The target is a bacterial four helix bundle protein: MYRFALEIIRFIDELPKGKTTETIDNQPLRSSTSIGANIVEANSVSSKKGFINFFNYALKSANETKFWLGLLRDSGKADKDGSNNLLRETTEIANILASSILTLKGKK

The starting nanobody, numbered sequentially along its chain, is: QVQLQESGGGLVQAGGSLRLSCAVSGITSRILGMYWYRQAPGKQRELVAIIFGETVTYYADSAKGRFTISRDNTKNTVYLQMDNLKPEDTAVYYCNAGSSSGQYWGQGTQVTVSS

A model of the two together, with the target as the first chain:
Amino acid sequence: MYRFALEIIRFIDELPKGKTTETIDNQPLRSSTSIGANIVEANSVSSKKGFINFFNYALKSANETKFWLGLLRDSGKADKDGSNNLLRETTEIANILASSILTLKGKK
Amino acid sequence: QVQLQESGGGLVQAGGSLRLSCAVSGITSRILGMYWYRQAPGKQRELVAIIFGETVTYYADSAKGRFTISRDNTKNTVYLQMDNLKPEDTAVYYCNAGSSSGQYWGQGTQVTVSS
């Protein structure tokens, strides 16, 4: 998670400067760093329900990050290959979180 | 093909200790979460412990203070150190690994704690 956040920071720092990119850049930074923050917060809880809740928050942040990265790629503001690499990693994180939540709930 | 292999189970007297291991092989995707569950005869399978990443852990109330989950990322192996074992800990212990392609289960290892 920490390494993923560093990759996002580097990707955003390499974007062309402009009015649109300056407005959008904060959204994938915020959402991607929130993934790791929510997972770390799960460590401080004493209940299974609380643990699952923080994983749900992390999943929401991962799905939001996919939206912002896709927007940067499809708007032509970011490198396509770099965007696709980060989208692949974000999707892997989201899938792991989703399946983990289902298993913890007893559904898988 | 992904395979999980538990080991380290067996028969132990109450108050004793066991260390369970679960080795994951055949996986090409990243494993972020590893889990220990157990199922006693006639009971539903219950969560015992979670390790997510290297440091995020959770323990069921029945395990807190007695069991320690850990992992070796270089070997894709998770461990469950079980101390001060009680007859109530008698169960089949299963490991589970969470990857982007799904959840994978081991075959289970029997732990029997005699009084």

All structures and binding effects here are computed estimates that experiments would have to confirm.

Ser100His, in the nanobody's CDR3, is predicted to bind worse than the starting design. The serine lies against the target's Glu92 and Ile96, and with histidine the complex cannot be modelled reliably. The ring may be too bulky so close to the helix.

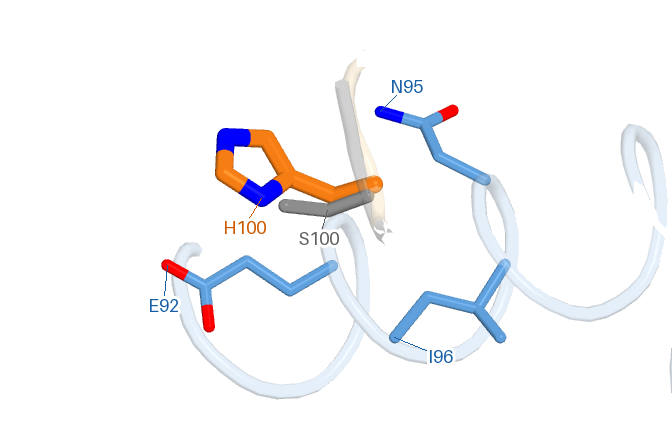
Ser100His near target Glu92, Asn95 and Ile96, with the old side chain gray, the new one orange and target residues blue. The close-ups each come from a single predicted structure, whose polar contacts are dashed; the discussion ignores those that don't recur across predictions.

With Ser100Ala, predicted affinity is essentially unchanged. Alanine keeps the contact with target Glu92 and gives up Ile96, so the serine hydroxyl seems dispensable. The starting design remains the current lead.

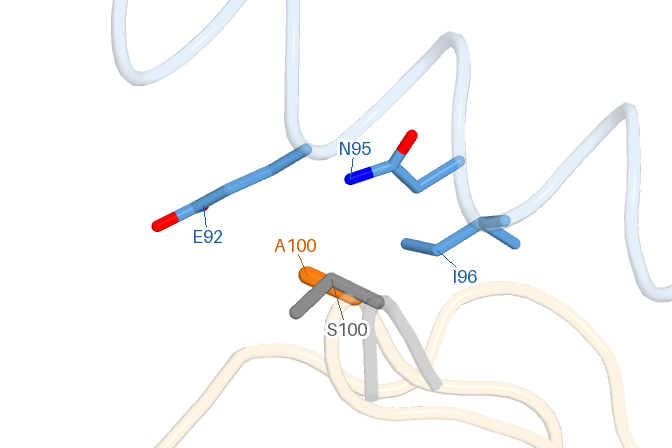
Ser100Ala beside target Glu92, Asn95 and Ile96.

Predicted affinity decreases for Val56Thr/Gln103Glu. In the current lead, Val56 of CDR2 nestles against target Ile39, Asn43 and Phe51, while Gln103 of CDR3 hydrogen-bonds to target Ser99 and Ser100. The mutant has no dependable binding mode, and either the hydroxyl in a largely nonpolar patch or the new charge could be responsible.

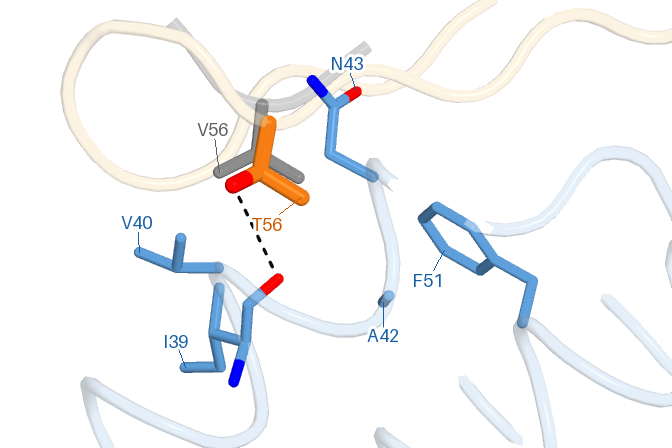
Val56Thr among target Ile39, Asn43 and Phe51.

Thr57Lys/Gly98Ala is predicted to bind about as well as the current lead, and is not kept. CDR2 residue 57 hydrogen-bonds to target Asn43 through its backbone, which lysine does equally well. In CDR3, Ala98 only brushes target Ile96, as glycine does, along with the target's Ser99 and Ser100.

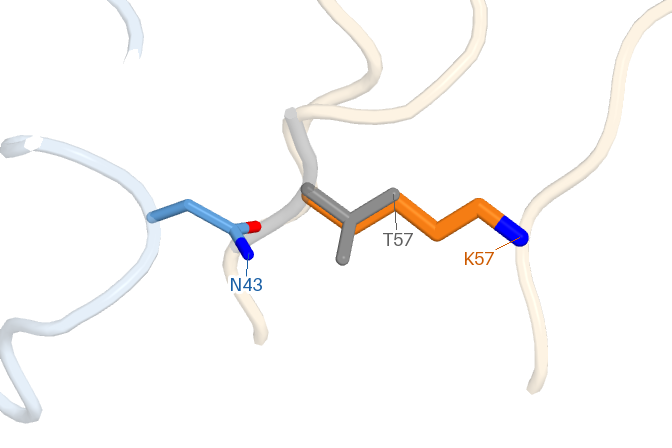
Thr57Lys next to target Asn43.

Tyr58Ser is predicted to bind much worse. This CDR2 tyrosine rests on target Ser47, Lys48 and Phe51 and hydrogen-bonds to the Lys48 backbone. The mutant's placement is uncertain, but serine presumably lacks both the ring's surface and its reach.

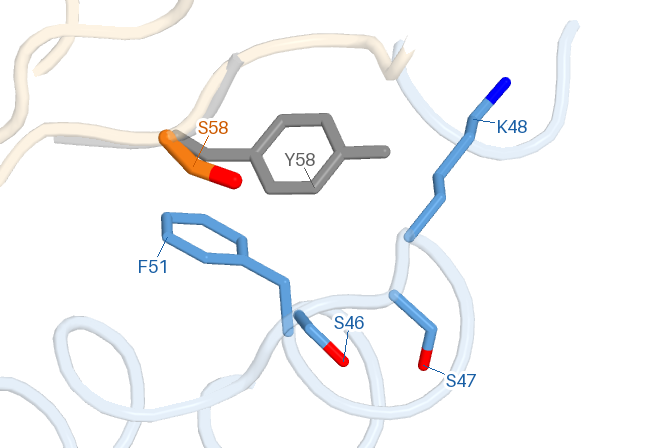
Tyr58Ser, laid onto the earlier design's pose, with target Ser46, Ser47, Lys48 and Phe51.

For Phe52Leu/Gly102Pro, predicted affinity decreases sharply, and no convincing complex emerges. Phe52 of CDR2 covers a hydrophobic patch formed by target Ile39, Phe55, Ile96 and Leu97, whereas Gly102 makes no lasting contact. Leucine may underfill the patch, or proline may distort CDR3.

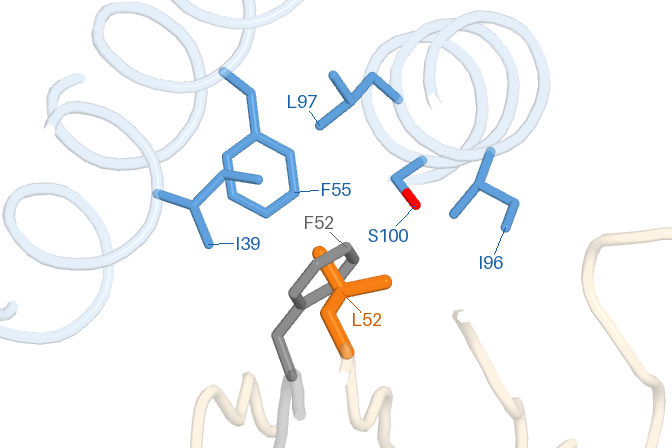
Phe52Leu facing target Ile39, Phe55, Ile96 and Leu97.

Gly98Arg/Gln103Glu brings a large increase in predicted affinity and becomes the current lead. Where glycine only grazes target Ile96, Arg98 hydrogen-bonds to target Thr103 and to both the side chain and backbone of target Ser99. Glu103 trades the glutamine's hydrogen bonds for a salt bridge with target Lys108, which may also offset having the arginine near that lysine.

The rest of the interface shifts too. The nanobody's Tyr37 and Leu47 pick up target Thr103 and its Leu32 reaches target Ile93, while its Ile50 and Tyr58 shed some contacts. Neither mutation is tested alone, so the credit belongs to the pair.

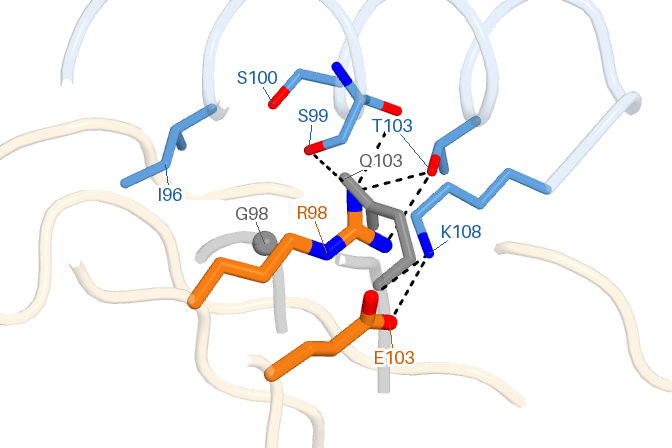
Gly98Arg/Gln103Glu with target Ile96, Ser99, Ser100, Thr103 and Lys108.

Val56Thr/Arg98Thr is predicted to bind far worse than this new lead, and its pose is unresolved. Threonine is probably too short for Arg98's hydrogen bonds, and Val56, which now also touches target Phe55, again turns polar. Both mutants carrying Thr56 fare poorly, but each has a second mutation.

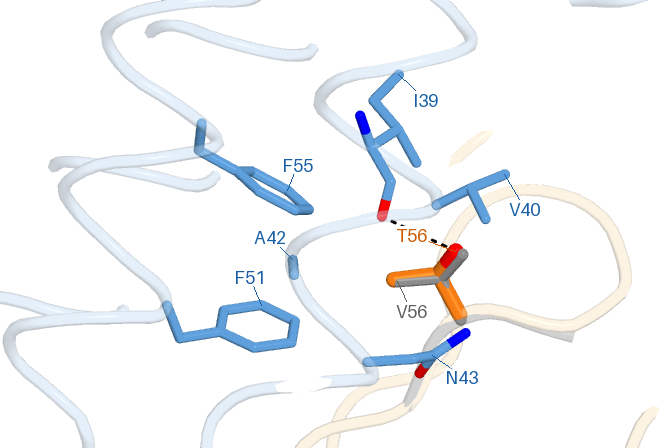
Val56Thr surrounded by target Ile39, Asn43, Phe51 and Phe55.

Predicted affinity increases with Ser100Gly, which is carried into the current lead. The serine's contact with target Glu92 gives way to a glancing approach to Glu92 and Ile96, and the nanobody's Val56 loses target Phe55. These contacts don't explain the gain; glycine may let CDR3 settle more comfortably against the helix.

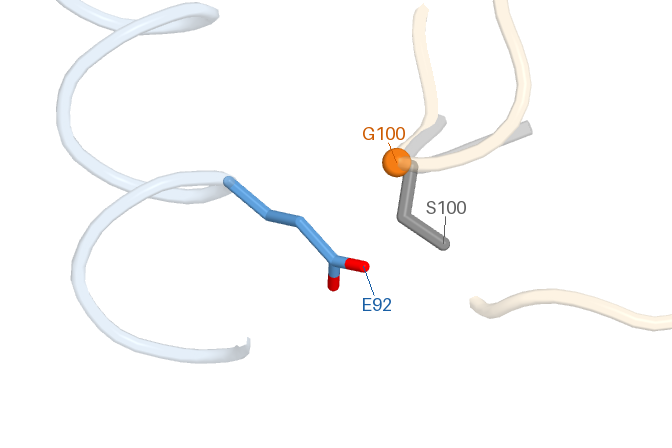
Ser100Gly beside target Glu92.

Arg98Gln/Ser99Asp causes a steep decrease in predicted affinity. Gln98 keeps a hydrogen bond to target Ser99 but loses the arginine's bonds to that residue's backbone and to target Thr103, as well as its packing against Ile96. Asp99 brings a negative charge near target Glu92, which may add to the cost. New contacts elsewhere, including a salt bridge from the nanobody's Arg30 to Glu92, do not compensate.

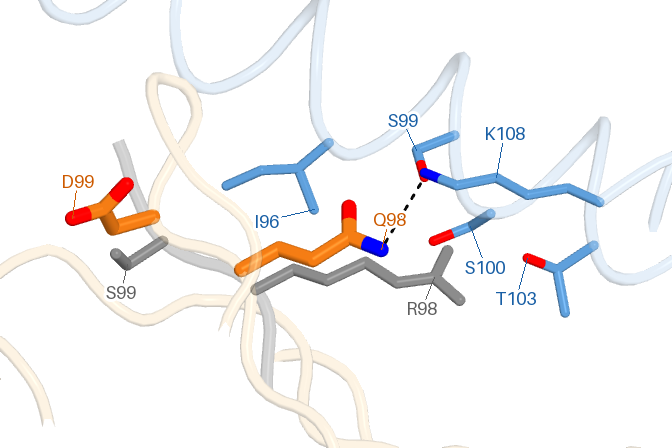
Arg98Gln/Ser99Asp with target Ile96, Ser99, Thr103 and Lys108.

The Phe52Met mutant is predicted to bind worse. Methionine still reaches target Phe55 and Ile96 but not Ile39 or Leu97, and the nanobody's Arg98 slips off Ile96. A flexible chain seems to cover this patch less well than a broad, flat ring.

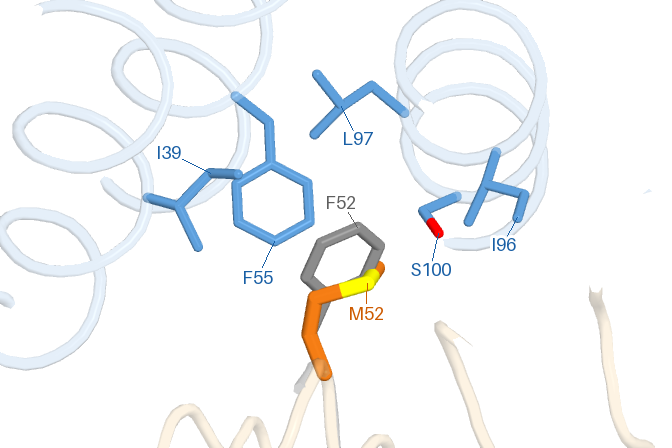
Phe52Met facing target Ile39, Phe55, Ile96 and Leu97.

With Ser99Ile, predicted affinity decreases substantially. The nanobody's serine only skims target Ile96 and isoleucine makes no consistent contact, so the contacts say little about why. A bulky, branched residue may disturb the loop next to Arg98.

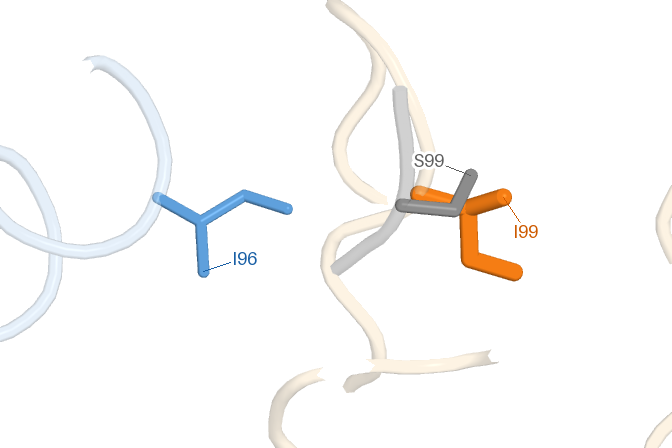
Ser99Ile near target Ile96.

Ile50Pro/Ser99Arg is predicted to bind much worse and cannot be placed on the target with confidence. Ile50, at the base of CDR2, leans on target Leu104, and proline could both remove that contact and disrupt the strand. Arginine again enlarges the small residue 99, so the causes can't be separated.

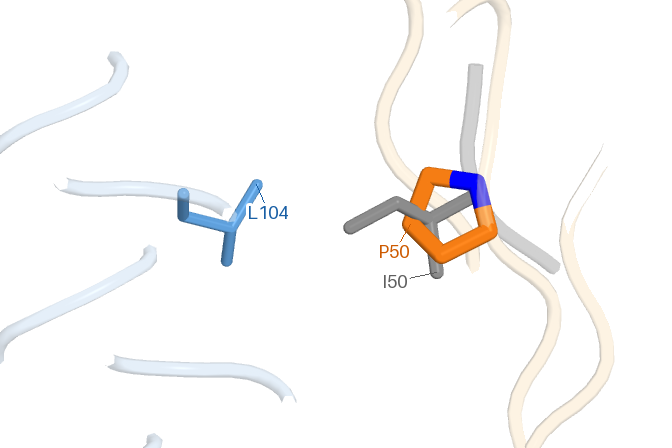
Ile50Pro opposite target Leu104.

Predicted affinity also decreases greatly for Ile50Trp/Gly100Asn, which has no well-defined pose. Tryptophan may crowd the space where isoleucine meets target Leu104, and asparagine adds bulk where glycine passes close to target Glu92 and Ile96. Either could spoil the fit.

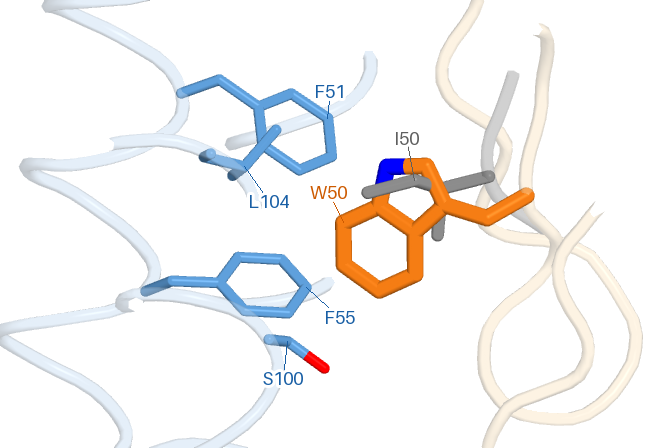
Ile50Trp among target Phe51, Phe55, Ser100 and Leu104.

Leu32Arg, in CDR1, leaves predicted affinity about where it is and is not adopted. Arginine preserves the leucine's packing against target Ile93 and Ile96 and adds salt bridges to target Glu89 and Glu92. Repulsion from the target's nearby Arg3, plus the cost of desolvating the charges, may cancel the benefit.

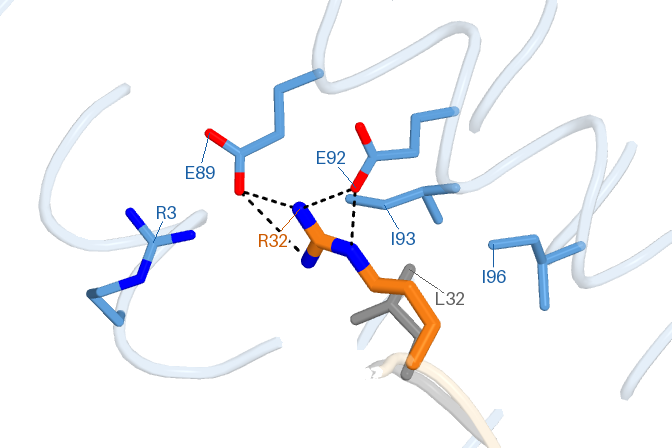
Leu32Arg with target Arg3, Glu89, Glu92, Ile93 and Ile96.

Tyr35Ser is predicted to bind far worse, with no trustworthy model of the complex. This CDR1 tyrosine hydrogen-bonds to target Ser100. Serine keeps a hydroxyl but probably cannot deliver it across the gap, and losing the ring may leave a cavity.

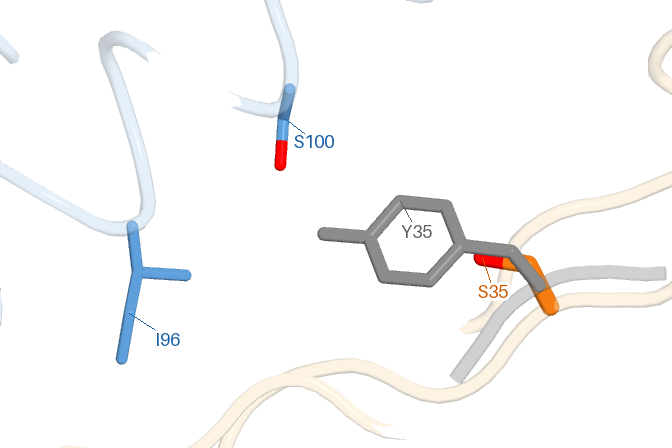
Tyr35Ser near target Ile96 and Ser100.

Gly100Ser/Glu103Asn produces a large decrease in predicted affinity. Serine returns to target Glu92, while the shorter, neutral Asn103 loses the salt bridge to target Lys108, and the nanobody's Arg98 leaves both Ile96 and Lys108. The drop exceeds the earlier difference between serine and glycine, suggesting that Glu103 contributes, perhaps partly by positioning the arginine.

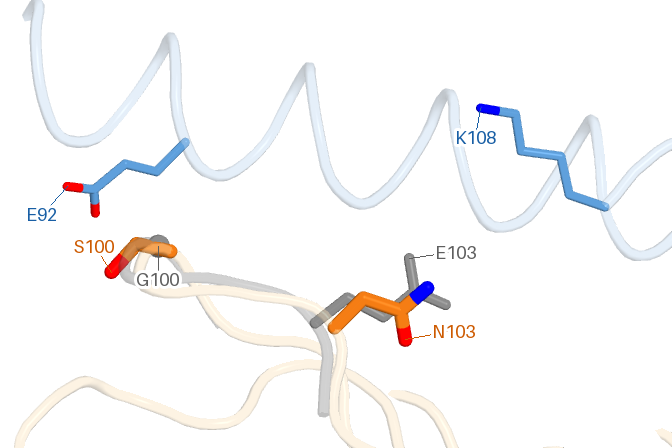
Gly100Ser/Glu103Asn with target Glu92 and Lys108.

Arg98Tyr is predicted to bind much worse, and its binding mode is uncertain. Although it removes a positive charge near target Lys108, the rigid ring probably cannot lie along target Ile96 and also hydrogen-bond to target Ser99 and Thr103, as arginine does. This single mutation supports a role for the arginine itself.

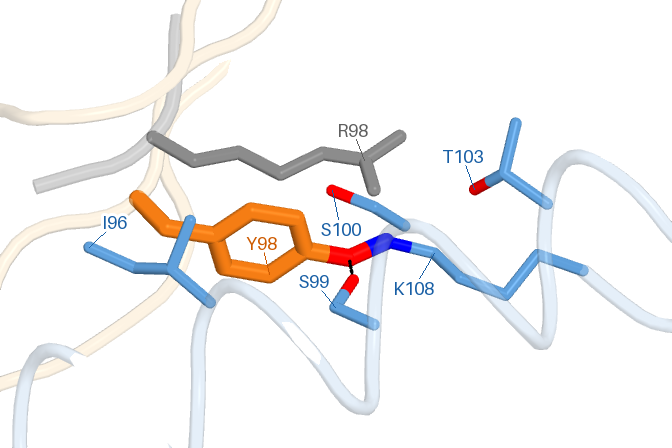
Arg98Tyr with target Ile96, Ser99, Thr103 and Lys108.

The best design overall is Gly98Arg/Ser100Gly/Gln103Glu, which has a confidently modelled interface and is predicted to bind far better than the starting nanobody: QVQLQESGGGLVQAGGSLRLSCAVSGITSRILGMYWYRQAPGKQRELVAIIFGETVTYYADSAKGRFTISRDNTKNTVYLQMDNLKPEDTAVYYCNARSGSGEYWGQGTQVTVSS

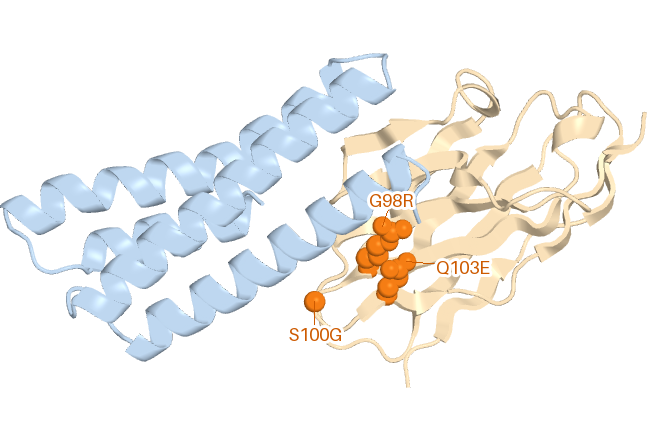
The whole final complex, with the target pale blue, the nanobody pale orange and the side chains that differ from the start as orange spheres.

For this target, the predictions favor aromatic residues over its hydrophobic helical face. The nanobody's Phe52 covers target Ile39, Phe55, Ile96 and Leu97, its Tyr58 lies on target Lys48, Phe51 and Leu104, and its Tyr35 reaches target Ser100. Aliphatic Ile50 and Val56 fill in around them, though their importance is less certain because they are never changed alone. Toward the target's C-terminus, the models prefer Arg98 for hydrogen bonds to target Ser99 and Thr103, paired with Glu103 opposite target Lys108.

The nanobody's positions 99 and 100 do best small, with serine and glycine respectively. Position 32 tolerates arginine without a predicted gain, and position 57, which contacts the target through its backbone, appears to accept lysine. The predictions argue against replacing the aromatics with smaller or more flexible side chains, adding bulk at 99 or 100, or breaking up the Arg98 and Glu103 pair.